Substitutions in a minibinder against a bacterial STAS domain

The starting design is a 69-residue minibinder whose three helices lie against a bacterial STAS domain-containing protein.

Target sequence: MTGPMPQVTTFAIRGPLARADLPALYERFCDMLHASDADVVLCDVGGIAPDAVAIDALARMQLAAQRNRCQVRLRNASLPLLQLVGFMGLSDVLPDGR

Starting binder: SRKALIKLILRRMAEKIEKLEKSGDKEAIETAKKRKKVFKELAKAVKKNPDISFEDYADVAEALIKKYN

Binder helix 1 meets target L63, M88, L90 and D92, helix 2 covers target F87, and helix 3 reaches from target R19 past A52 to F87 and M88. Every structure here is modelled, and every verdict on binding comes from a prediction rather than a measurement. Each trial alters the reference, the best design so far. Residues are the binder's unless assigned to the target.

Problem 1. After E to Q at positions 55 and 62, how well is this binder expected to bind?

Solution. Probably less well than before. E55 lay against target R19, near the like-charged target D56, while E62 touched target D51 and hydrogen-bonded to the backbone of target A52. The variant cannot be placed reliably, and neither substitution can be blamed alone.

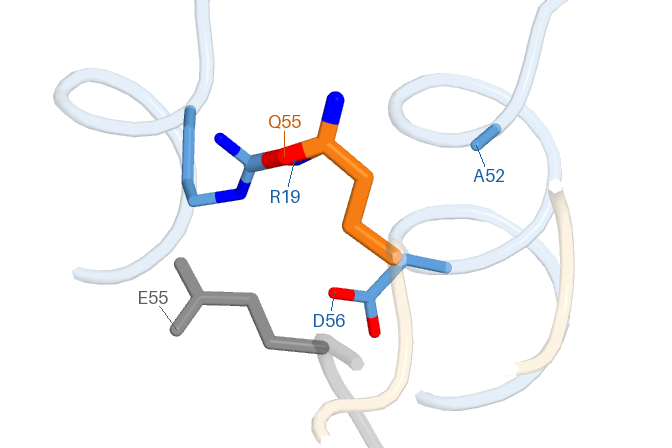
E to Q at position 55 near target R19, A52 and D56, with the old side chain gray, the new orange and target residues blue. Here and below, any dashes link polar atoms that lie close in one sampled model; a bond that most other predictions lack is treated as absent in the text.

Problem 2. Is N to K at position 69 deleterious to binding?

Solution. Yes, it is predicted to be. The terminal N69 rested on target F87. A charge may suit that aromatic neighbour poorly, but there is no trustworthy model of the new contacts.

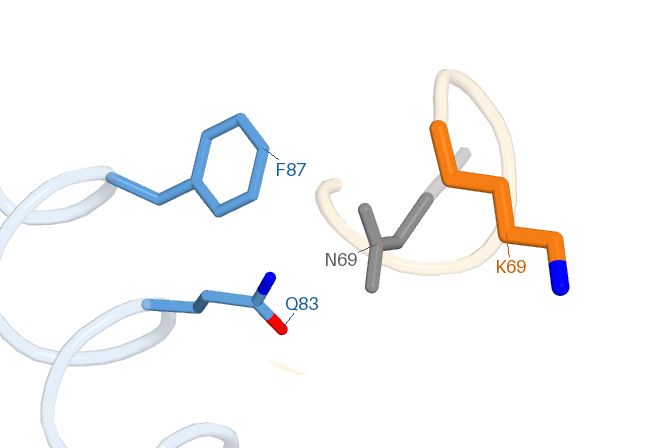
N to K at position 69, with target Q83 and F87.

Problem 3. Suppose K to Q at position 16 were introduced. What would happen to binding?

Solution. It is expected to improve. On helix 1, a salt bridge to target D92 gives way to contact with target G89, and K34 now reaches target F87. A neutral amide may settle better against this loop. This variant becomes the reference.

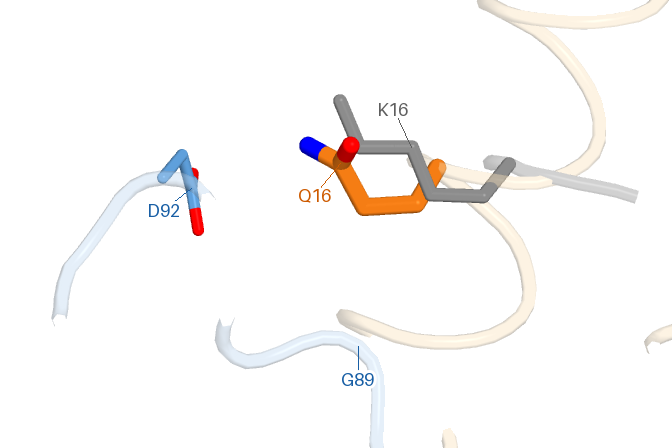
K to Q at position 16, with target G89 and D92.

Problem 4. What does R to M at position 12 do to binding?

Solution. It weakens predicted binding. R12 lay against target G89 and V93, while methionine's placement is uncertain. Losing a positive charge near the acidic target D92 is a plausible cause.

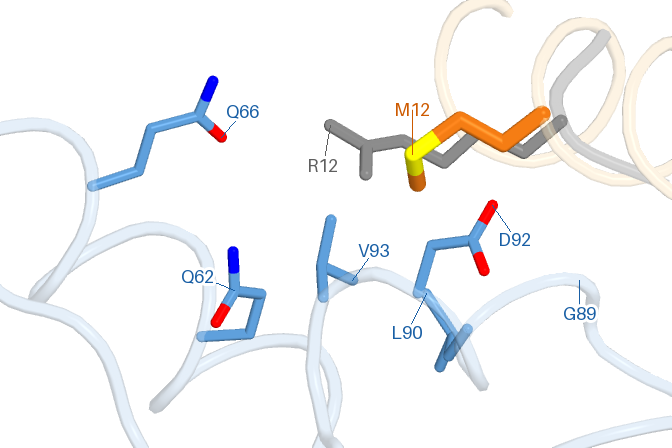
R to M at position 12, with target G89, D92 and V93.

Problem 5. Is the variant with L to Y at position 8 and E to S at position 55 predicted to bind more strongly?

Solution. Yes, far more strongly in the prediction. L8 had no lasting contact, whereas Y8 hydrogen-bonds to target Q62 and Q66. S55 gives up a salt bridge to target R60, but hydrogen-bonds to target R19 and removes a negative charge beside target D56. Either substitution could account for the gain, and both enter the reference.

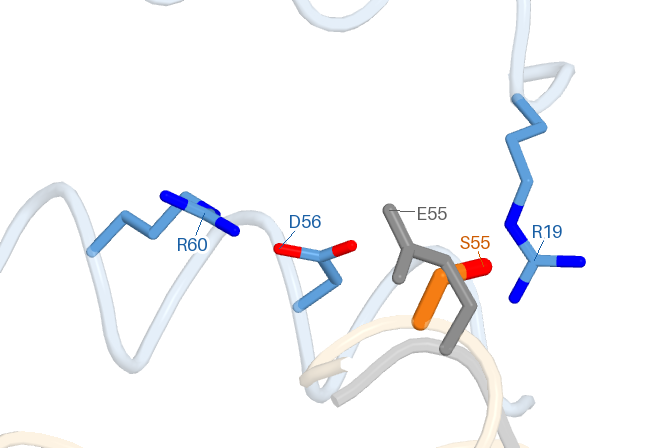
E to S at position 55, with target R19, D56 and R60.

Problem 6. Is binding preserved, improved or reduced following E to I at position 62?

Solution. Greatly reduced, by prediction. Isoleucine touches target D51 and L84, but its side chain cannot keep glutamate's hydrogen bond to the backbone of target A52. This spot seems to favor a polar acceptor.

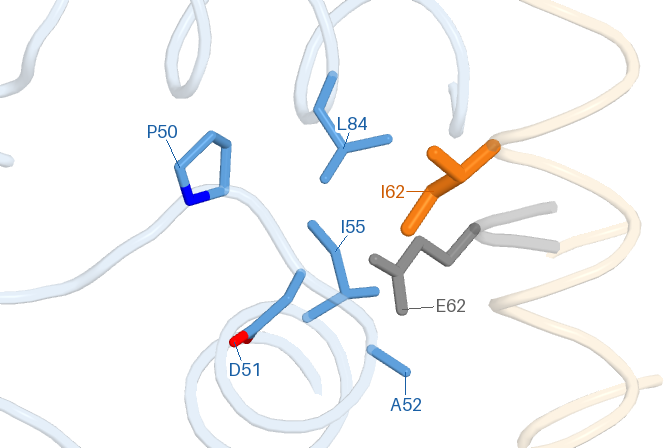
E to I at position 62, with target D51, A52 and L84.

Problem 7. After L to F at position 5, how well does the binder bind?

Solution. Much less well, as modelled. Leucine only grazed target A59, R60 and L63. The ring presses on target L63, L90 and V93, while Y8 loses both hydrogen bonds and I9 leaves target M88, suggesting that the bulk displaces helix 1.

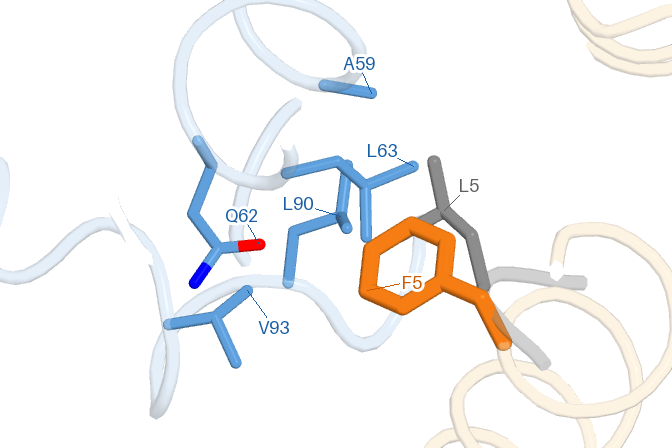
L to F at position 5, with target L63, L90 and V93 and the old binder laid onto the new pose.

Problem 8. Is A to W at position 61 deleterious to binding?

Solution. Yes, the predicted loss is large. Alanine on helix 3 sat against target M88. Tryptophan also reaches target L84 and F87, but K34 loses target F87 and Y8 its bond to target Q66. The space is probably too tight for the ring.

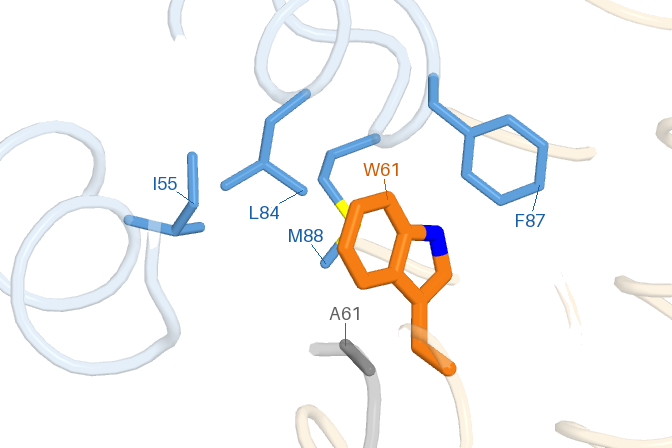
A to W at position 61, with target L84, F87 and M88.

Problem 9. Suppose Y to F at position 8 were introduced. What would happen to binding?

Solution. It is expected to weaken. Without the hydroxyl, the hydrogen bonds to target Q62 and Q66 vanish and the ring merely brushes those residues. Tyrosine's polar tip appears useful in this reference.

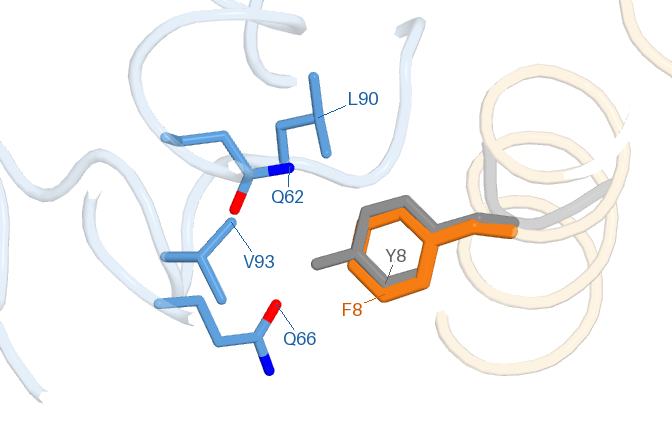
Y to F at position 8, with target Q62, Q66 and L90.

Problem 10. What does I to S at position 9 do to binding?

Solution. It strengthens predicted binding. Isoleucine lay against target M88 and L90, whereas serine hydrogen-bonds to the backbone of target M88. L5 gains target L90, and Y8 trades its hydrogen bonds for contact with target V93, so those bonds seem dispensable here. A small polar residue may seat helix 1 better. S9 joins the reference.

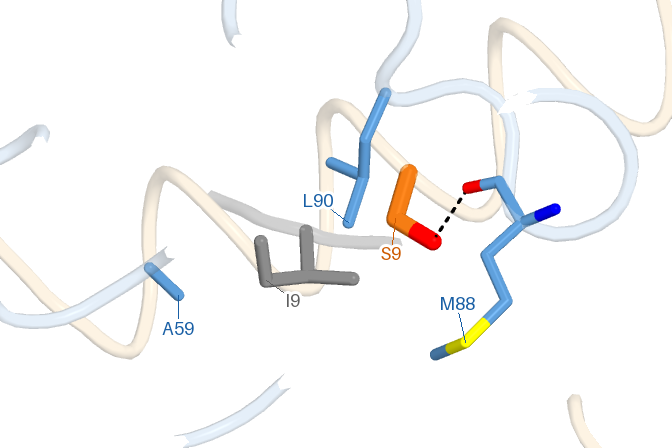
I to S at position 9, with target A59, M88 and L90.

Problem 11. Is the variant with A to T at position 61 predicted to bind more strongly?

Solution. No, it appears comparable. Threonine keeps the contact with target M88 and seems small enough to fit, although E62 loses its bond to target A52. The reference keeps alanine.

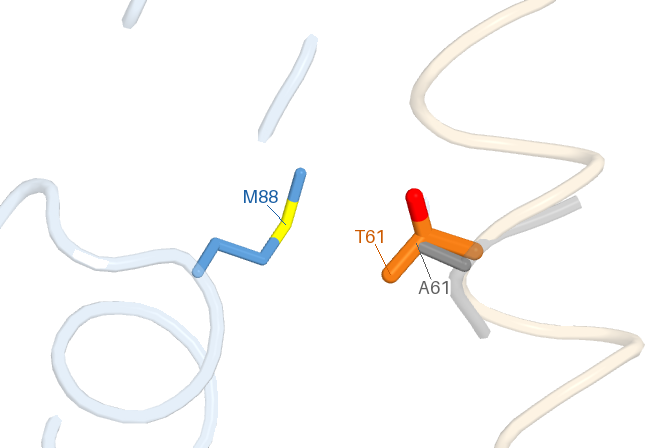
A to T at position 61, with target M88.

Problem 12. Is binding preserved, improved or reduced following Q to R at position 16?

Solution. Preserved, by prediction. Q16 in this reference hydrogen-bonds to the backbone of target G86, while arginine finds no lasting partner. The contacts do not explain why that loss is tolerated, but positive charge alone seems unlikely to have been lysine's drawback. Q16 stays.

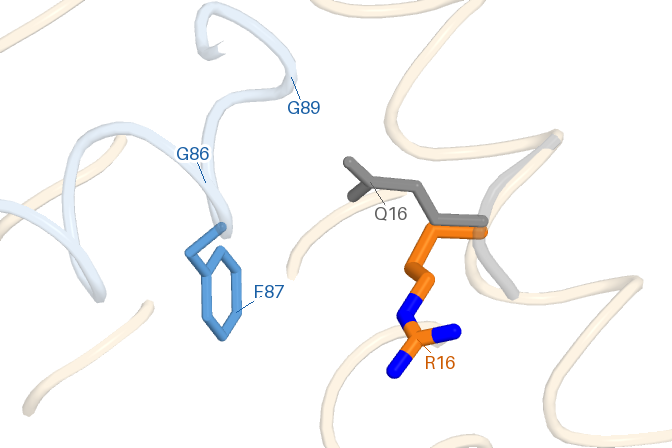
Q to R at position 16, with target G86, F87 and G89.

Problem 13. After S to V at position 9, how well is the binder expected to bind?

Solution. Probably less well than before. Valine touches target M88 but cannot hydrogen-bond to its backbone, and L5 and Y8 lose target L90 and V93, respectively. As with isoleucine, a branched hydrocarbon seems less suitable than a small hydroxyl.

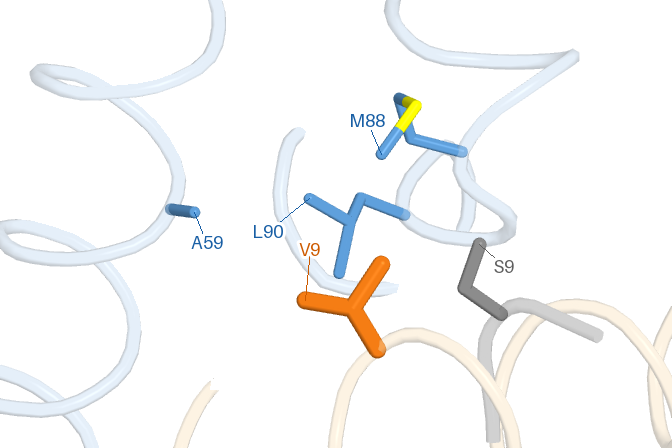
S to V at position 9, with target A59, M88 and L90.

Problem 14. Is R to F at position 35, together with I to Y at position 65, deleterious to binding?

Solution. Yes, as computed. Both positions still touch target F87, and Y65 adds target L84. These contacts neither explain the loss nor single out one substitution.

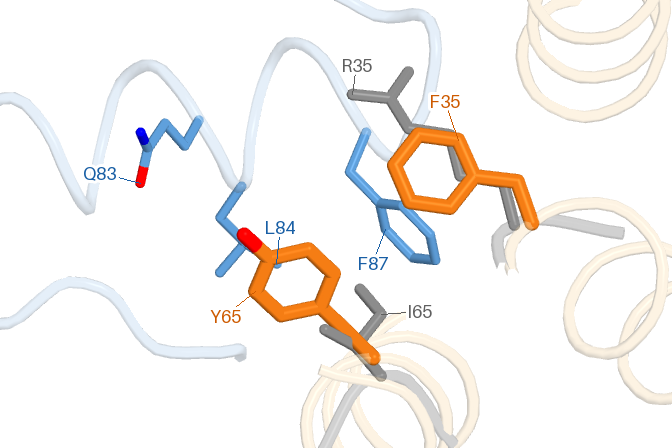
R to F at position 35 and I to Y at position 65, with target Q83, L84 and F87.

Problem 15. Suppose R to K at position 12 were introduced. What would happen to binding?

Solution. Little change is predicted. Lysine reproduces the contacts arginine makes in this reference, lying against target G89 and forming a salt bridge with target D92. Set beside methionine's result, this suggests that the charge matters. R12 stays.

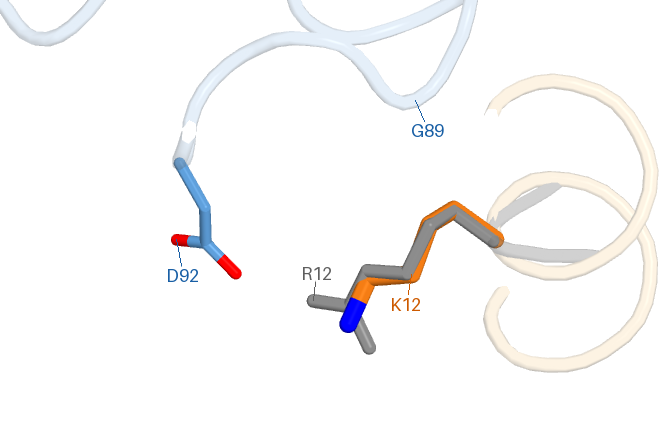
R to K at position 12, with target G89 and D92.

Problem 16. What do L to V at position 5 and A to I at position 61 do to binding?

Solution. Together they greatly weaken predicted binding. The shorter valine keeps target L63 but loses target A59 and L90. Isoleucine meets target F87 as well as M88, and S55 loses hydrogen bonds to target D56 and R60. A gap under helix 1, crowding under helix 3, or both may be responsible.

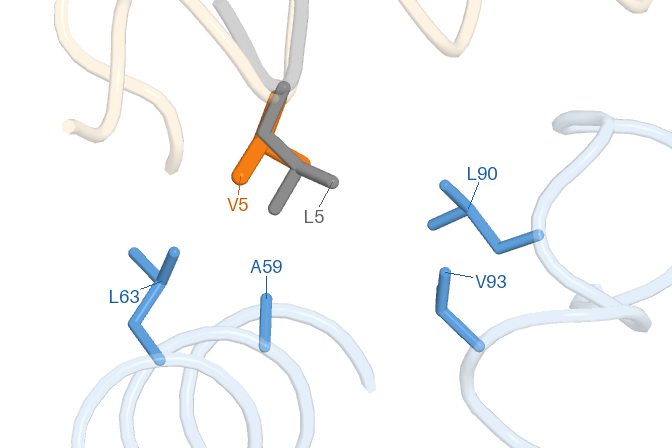
L to V at position 5, with target A59, L63 and L90.

Problem 17. Is the variant with Y to R at position 57 predicted to bind more strongly?

Solution. No, it is predicted to bind far more weakly. Tyrosine lay against target M88, which arginine scarcely reaches, and S9 loses its bond to that residue's backbone. A flexible, charged chain is probably poor cover for methionine.

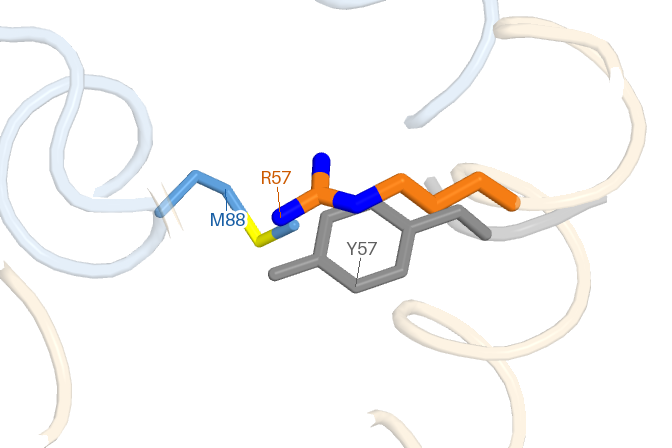
Y to R at position 57, with target M88.

Problem 18. Is binding preserved, improved or reduced following A to L at position 61?

Solution. Sharply reduced, as computed. Leucine extends the contact from target M88 to F87, while S55 loses its bond to target R60 and E62 its bond to target A52. Like tryptophan, it probably wedges helix 3 out of place.

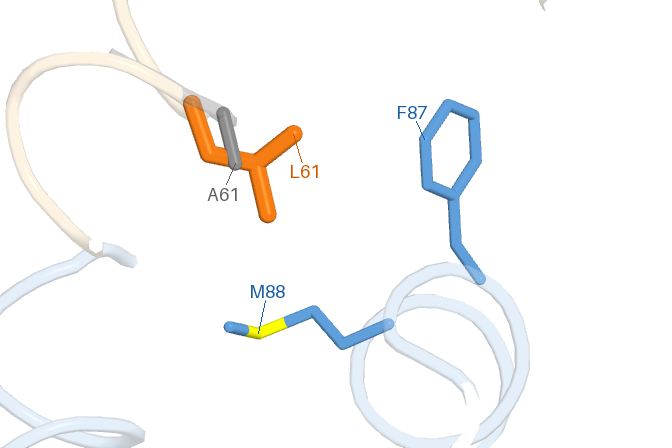
A to L at position 61, with target F87 and M88.

The best design overall is that of trial 10, carrying Y8, S9, Q16 and S55. Its interface is confidently modelled, and it is predicted to bind far better than the start.

Final binder: SRKALIKYSLRRMAEQIEKLEKSGDKEAIETAKKRKKVFKELAKAVKKNPDISFSDYADVAEALIKKYN

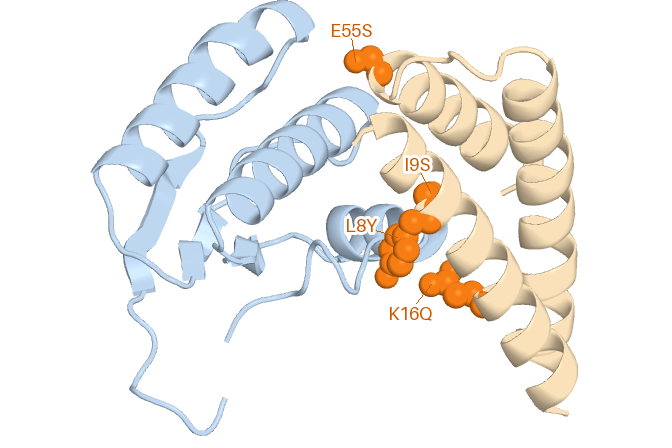
The final complex, with the target pale blue, the binder pale orange and side chains that differ from the start as orange spheres.

The predictions favor a close, uncrowded cover over target F87 and M88, supplied by M13, R35, V38, I65, an aromatic Y57 and a small residue, alanine or threonine, at position 61. On helix 1 they favor leucine at 5 against target A59, L63 and L90, tyrosine at 8, serine at 9 for the backbone of target M88, a positive charge at 12 for target D92, and glutamine or arginine at 16.

At the polar patch, the preferred design sets E62 against target A52, D59 against target R19, and a neutral S55 among target R19, D56 and R60, although that serine was never introduced alone. The predictions argue against bulk at 61, phenylalanine at 5, branched hydrophobic residues at 9 or 62, arginine at 57 and lysine at 69.